Designing a minibinder against a nucleotidyltransferase domain-containing protein

The target is a nucleotidyltransferase domain-containing protein from Pseudomonadota.

Target sequence: MTGMDLTPEQGATLQVLLRRFLPGVTVWAYGSRVKGTARPYSDLDLMVFTTPAQSSLVSELREALDESNLPFLVDVLVWDDLPASFHRNIEEKYAVVQEGNENQR

Starting binder sequence: QKRKSSEEEKLKRFAKAIFKAFLEFVEENGGEADFDALEEFIREFYGDDDLYDFDELRDYAFELLEEYLERRKQ

Structure prediction before any mutation:
């Protein structure tokens, strides 16, 4: 988990939850932790490339992140729920947290 | 009814993301986090968006700002 300003333990916790709830889904991080402006309590901002059929999995992921021992909030947004203006902002600076199945061999 | 509730949740999440970006903008450029500044920020950077109603987006972002300012009083 490079470029997200997380401890190895925090990165491992995040990876476990992402694999459990959103296996094979592309996930990006953006915001202050990727831009290098984060403070210890700054949110972790995630973008998930889920389909509408996966909406309940996203809700369960949000609940699991809230119940985890991460010391900050994790905000999860769905790419297709956002306008193009917001997409352009995120595309300027992001980190890949999980690669989707389309990139697997 | 289900569709409206789902769309309301999406709008609220986007408004929160906008509000967080606004706070970063104020921190980086100086100034105060007030309602006029927030509305100008939303209009300037997201005002041409047609996915969500501007007035509803602004109103929820204003609720977030109100909560933010109340916490700073404590």
């Amino acid at each position: 988990m490079t470029g997200m300003d997380l401890t190895p333990e925090q990165g491992a916790t995040l990876q476990v939850l992402l694999r459990r709830f959103l296996p094979g889904v592309t996930v990006w991080a953006y915001g202050s932790r990727v831009k290098g402006t984060a403070r210890p309590y700054s949110d972790l901002d995630l973008m998930v490339f889920t389909t509408p059929a996966q909406s309940s999995l996203v809700s369960e992921l949000r609940e699991a992140l809230d119940e985890s021992n991460l010391p900050f909030l994790v905000d999860v947004l769905v790419w297709d729920d956002l306008p193009a203006s917001f997409h352009r902002n995120i595309e300027e600076k992001y980190a890949v947290v999980q690669e989707g199945n389309e990139n697997q061999r | 009814q289900k569709r409206k509730s789902s769309e309301e949740e999406k709008l609220k999440r986007f408004a929160k993301a906008i509000f967080k970006a606004f706070l970063e903008f104020v921190e980086e450029n100086g100034g105060e986090a007030d309602f006029d500044a927030l509305e100008e920020f939303i209009r300037e950077f997201y005002g041409d968006d047609d996915l969500y109603d501007f007035d509803e987006l602004r109103d929820y972002a204003f609720e977030l700002l109100e909560e933010y300012l109340e916490r700073r009083k404590q």

All structures here, and all judgments of stronger, weaker or unchanged binding, come from computation rather than measurement.

Design 1. The binder's first helix takes F to D at position 14 and K to R at 20. F14 rests against target L82, P83 and F86, while K20 forms salt bridges with target D43, D45 and D75. Predicted binding is far weaker, and no reliable pose emerges. R keeps the positive charge, so the likelier culprit is a carboxylate on a hydrophobic patch, though neither mutation is tested alone.

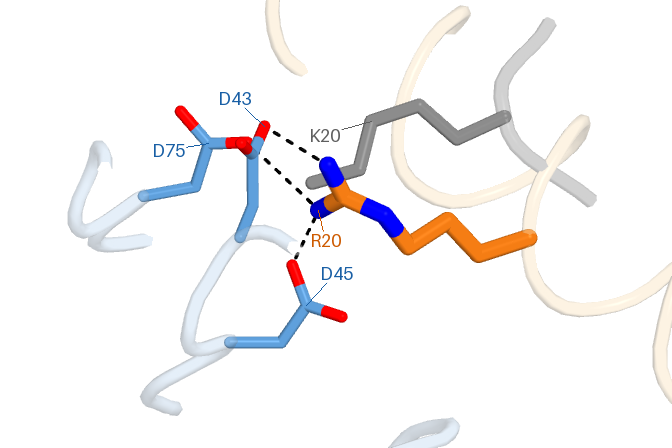
K to R at position 20 near target D43, D45 and D75, with the old side chain gray, the new one orange and target residues blue. Throughout, dashed lines are the polar contacts of just the one model drawn; some don't hold up in repeat predictions, and the text doesn't count them.

Design 2. The mutations are E to D at position 24, which pairs with target K35, and F to M at 45, a second-helix residue grazing target S85. Predicted affinity rises, making this the working design. D24 gives up the salt bridge, while M45 settles against target F86 and N89. Flexible methionine may fit there better than a rigid ring.

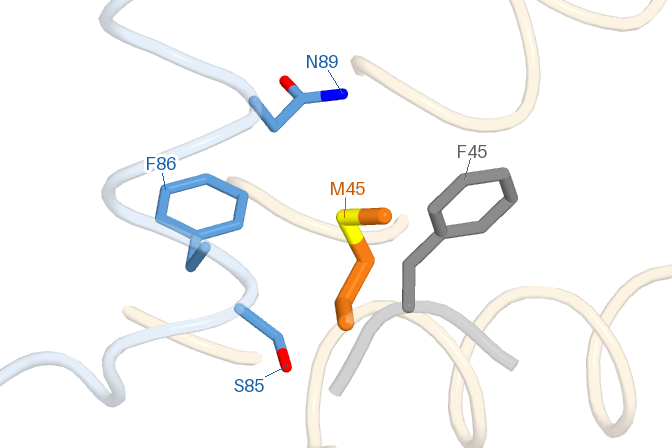
F to M at position 45 near target S85, F86 and N89, with the old binder overlaid on the new pose.

Design 3. The first helix takes A to I at position 17, which touches target F86, and E to Q at 28, which skims target K35. This design is predicted to bind much worse. Q28 makes no lasting contact, while I17 reaches target Y30, D45, M47 and L77 as well as F86. The branched side chain may crowd a space suited to alanine.

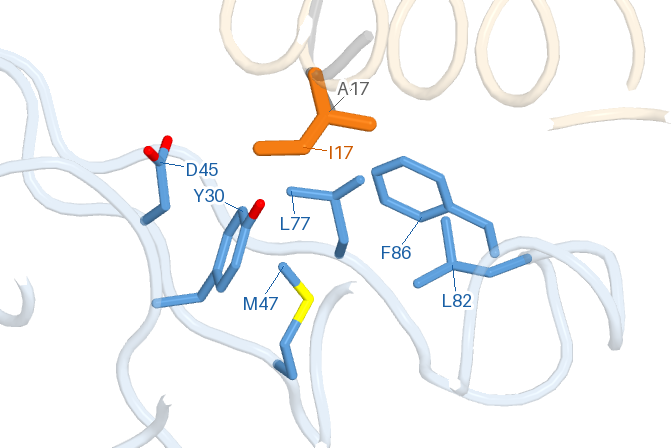
A to I at position 17 among target Y30, D45, M47, L77, L82 and F86.

Design 4. This combines F to M at position 14, D to N at 24 and D to Q at 49. F14 covers the target's hydrophobic patch, D24 brushes target S32, K35 and T37, and loop residue D49 lies against target P83. Predicted affinity falls sharply. M14 retains only P83, Q49 slips off it, and binder L51 and Y52 lose their holds too, suggesting that the loop depends on packing at 14 or 49.

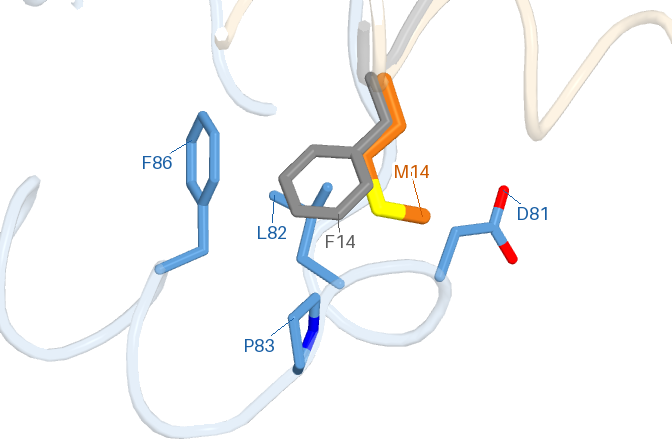
F to M at position 14 near target D81, L82, P83 and F86.

Design 5. The mutations are R to K at position 13, which lies against target R62 despite their like charges, and F to Y at 14, on the hydrophobic patch. The pair comes out far behind in the prediction. Both new residues keep the same partners, so the contacts offer no explanation. Burying tyrosine's hydroxyl may be costly.

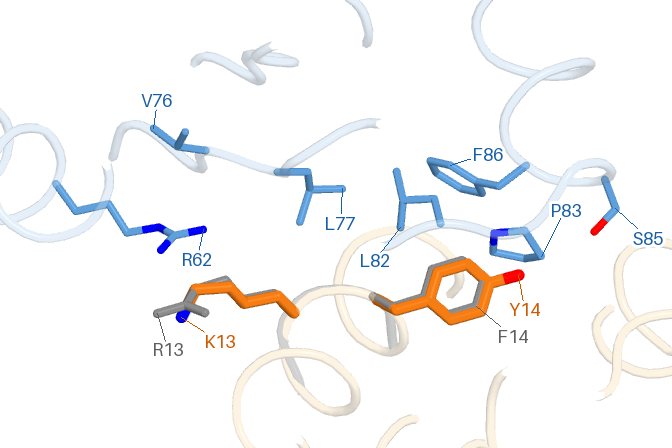
F to Y at 14 and R to K at 13, with target R62, V76, L77, L82, P83, S85 and F86.

Design 6. The first helix takes R to T at position 3, which has no target partner, and K to T at 16, which forms salt bridges with target D43 and D75. Predicted binding is about the same, and the working design stays. T16 makes no lasting contact, but binder K20 now packs against D43 and may suffice for this acidic cluster.

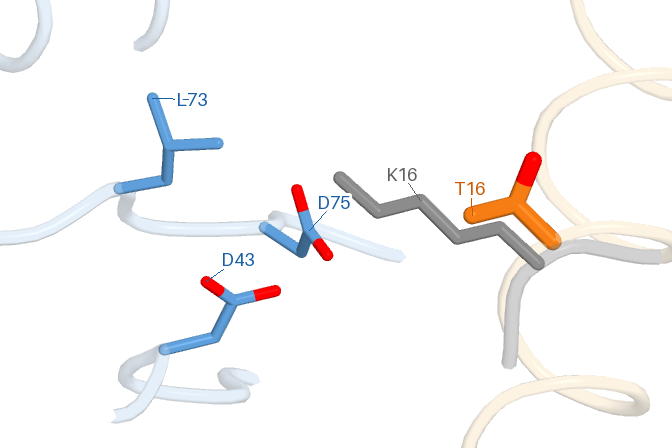
K to T at position 16 near target D43, L73 and D75.

Design 7. Here I to F at position 18, which grazes target F86, accompanies D to A at 49, beside target P83. The mutations are predicted to weaken binding greatly. F18 presses against P83 and F86, and A49 still touches P83. The larger ring may crowd the interface, or the loop may need its acidic side chain.

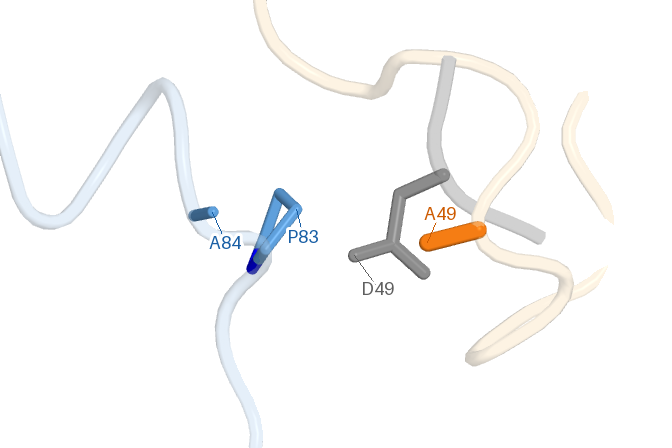
D to A at position 49 near target P83 and A84.

Design 8. The mutations are D to K at position 24, loosely touching target S32, K35 and T37, and E to M at 44, a second-helix residue skimming target S85. The design is predicted to bind worse. K24 contacts S32 and hydrogen-bonds to T37, while M44 stays peripheral. Positive charge near target K35 may outweigh the new bond.

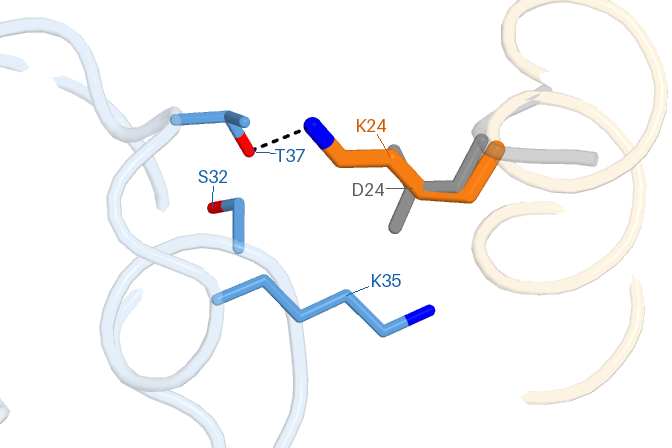
D to K at position 24 near target S32, K35 and T37.

Design 9. This brings E to Q at position 27, E to Y at 44 and Y to R at 52. E27 has no stable partner, E44 brushes target S85, and loop residue Y52 hydrogen-bonds to the backbone of target D81. Predicted affinity falls a long way. None of the new residues engages the target, and binder L51 leaves target L82. Y52 plausibly anchors the loop.

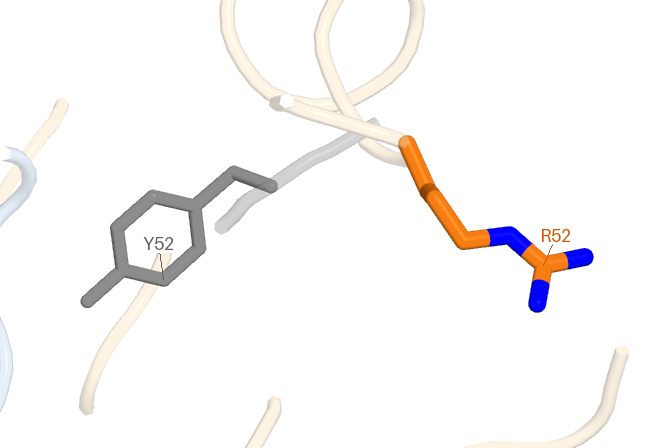
Y to R at position 52, with the old binder overlaid on the new pose and no target residue near enough to draw.

Design 10. The mutations are Q to R at position 1, I to V at 18 and M to L at 45. Q1 is free of the target, I18 grazes target F86, and M45 lies against target F86 and N89. Predicted binding is much weaker. V18 still only grazes F86, while L45 trades N89 for target S85. Leucine may lack methionine's reach and flexibility.

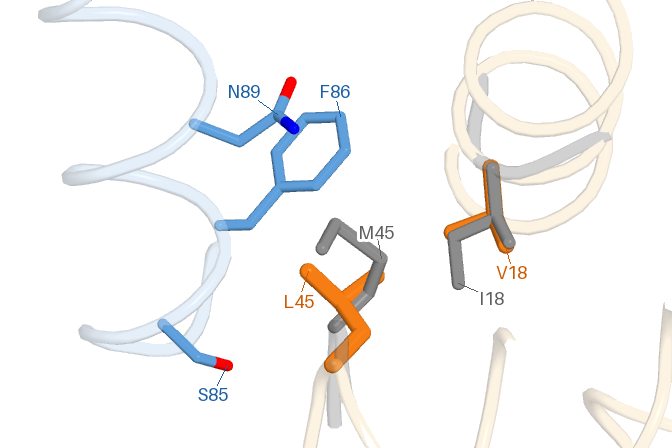
M to L at 45 and I to V at 18, near target S85, F86 and N89.

Design 11. This combines R to A at position 13, K to Y at 16 and M to H at 45. The old residues meet target R62, D43 and D75, and F86 and N89, respectively. The design comes out well behind in the prediction. The pose shifts: Y16 hydrogen-bonds to D75, but A13 leaves R62, H45 disengages, and binder K10 loses its salt bridge to target D81. Since position 16 tolerates threonine, suspicion falls more on 13 and 45, though tyrosine's bulk could matter.

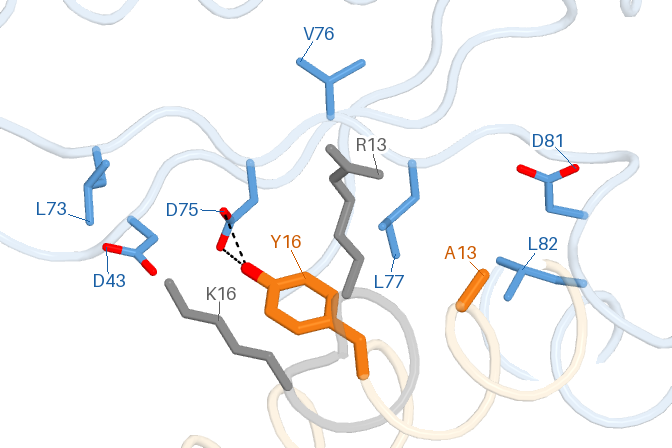
K to Y at 16 and R to A at 13, with target D43, L73, D75, V76, L77, D81 and L82.

Design 12. The mutations are K to E at position 2, R to L at 13 and L to E at 51. K2 has no partner, R13 meets target R62, and loop residue L51 covers target L82 and P83. Predicted affinity falls steeply. L13 merely brushes target L77, E51 keeps only P83, and binder M45 leaves target F86. Charge at 51 probably suits this nonpolar surface poorly, and removing the like-charge pairing at 13 brings no rescue.

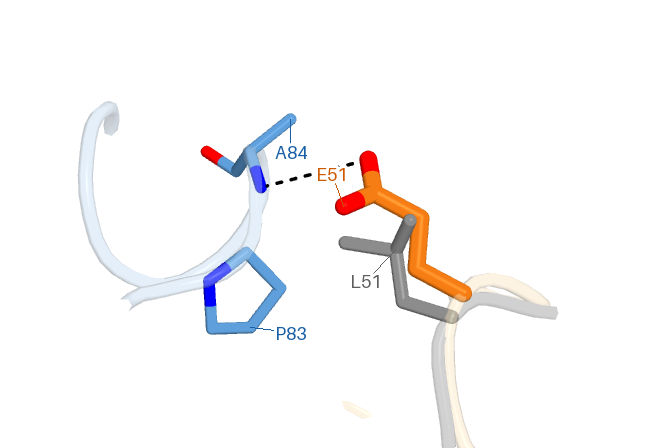
L to E at position 51 near target P83 and A84, with the old binder overlaid on the new pose.

Design 13. The first helix takes R to P at position 13, I to D at 18 and E to I at 28. R13 meets target R62, while I18 and E28 skim target F86 and K35, respectively. Predicted binding is far weaker, with no dependable pose. Proline may break the helix, and aspartate puts charge beside an aromatic ring.

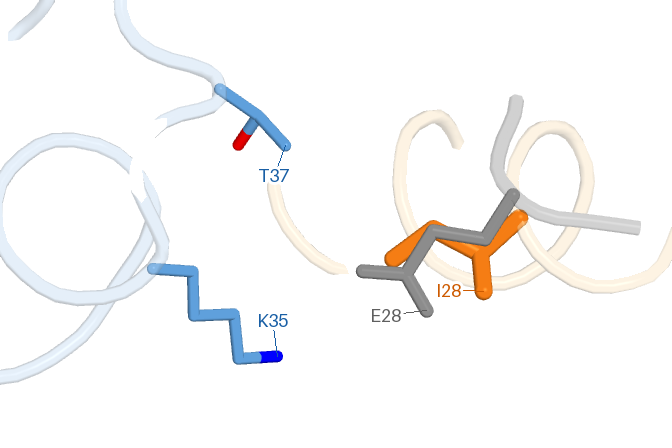
E to I at position 28 near target K35 and T37, with the variant overlaid on the earlier design's pose.

Design 14. The loop takes D to E at position 49, against target P83, and L to I at 51, against target L82 and P83. The pair is predicted to strengthen binding and becomes the working design. Both residues touch P83, and E49 adds a hydrogen bond to the backbone of target A84. Although I51 leaves L82, binder I18 now packs against target F86, and M45 forms a backbone hydrogen bond with it. Glutamate's extra length may help while isoleucine keeps 51 nonpolar, but their contributions are not separated.

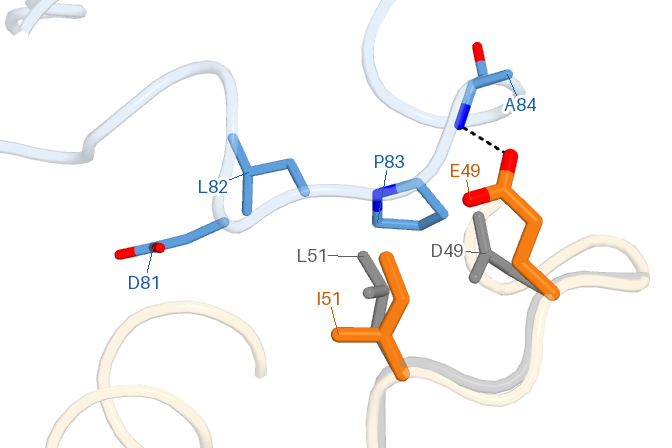
L to I at 51 and D to E at 49, near target D81, L82, P83 and A84.

Design 15. The mutations are K to M at position 10, a first-helix residue salt-bridged to target D81, and E to P at 44, which grazes target S85. The design is predicted to bind far worse. M10 touches D81 without the charge pairing, binder M45 loses target N89 and its backbone bond, and E49 loses its bond to target A84. Both the missing salt bridge and proline distorting the second helix could contribute.

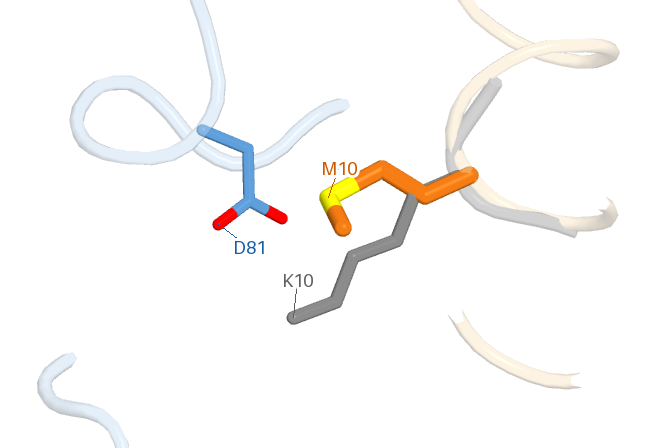
K to M at position 10 beside target D81.

Design 16. This brings A to V at position 33 and D to G at 50, both in loops, and I to V at 42 in the second helix. None holds a target contact. The design comes out ahead in the prediction and becomes the working design. The new residues also stay clear of the target, and M45 loses its backbone bond to target F86, so contacts do not explain the gain. Glycine may ease the loop's turn.

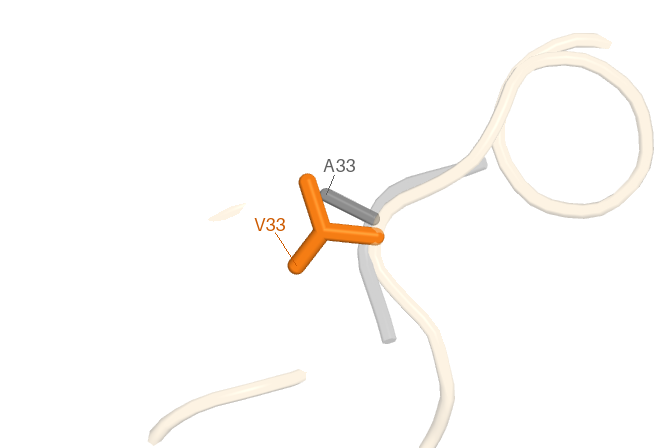
A to V at position 33, with no target residue near enough to draw.

Design 17. The mutations are K to S at position 2 and E to M at 56, in the first and third helices, neither engaging the target. Predicted affinity is essentially unchanged, and the working design stays. The replacements make no lasting contact either, which probably explains the indifference.

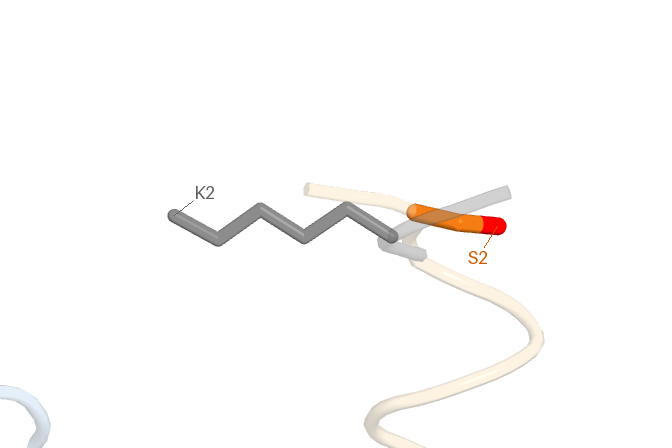
K to S at position 2, with no target residue close enough to show.

The best overall is design 16, which also carries the mutations of designs 2 and 14. Its modelled interface is confident, and it is predicted to bind far better than the starting binder.

Final binder sequence: QKRKSSEEEKLKRFAKAIFKAFLDFVEENGGEVDFDALEEFVREMYGDEGIYDFDELRDYAFELLEEYLERRKQ

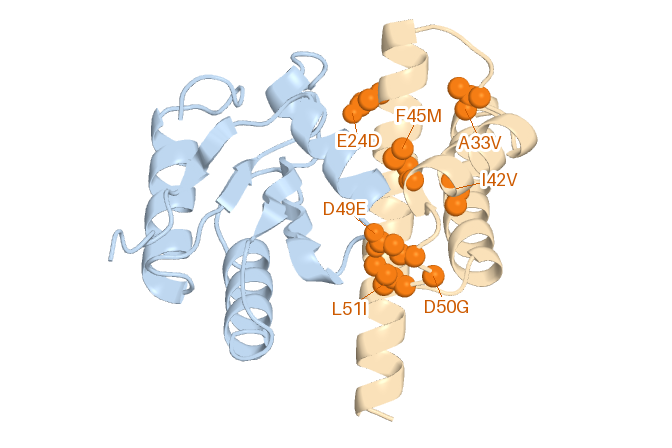
The final complex, with the target pale blue, the binder pale orange and side chains that differ from the start as orange spheres.

The predictions favor a close nonpolar fit around target L82, P83 and F86: phenylalanine at binder position 14, small alanine at 17, isoleucine at 18 and 51, and flexible methionine at 45, reaching target N89. Around this patch they favor E49 and Y52 bonding to the backbone of target A84 and D81, K10 pairing with D81, and K20 facing target D43, D45 and D75. The charge at binder position 16 appears dispensable, whereas every design replacing R13 is predicted to bind much worse, despite its like-charged neighbor on the target.

The predictions argue against charged or polar groups on the hydrophobic patch, extra bulk at 17 or 18, positive charge at 24 and proline within the helices. Added contacts alone do not ensure stronger predicted binding. Because every design changes several residues together, these preferences for individual positions remain inferences.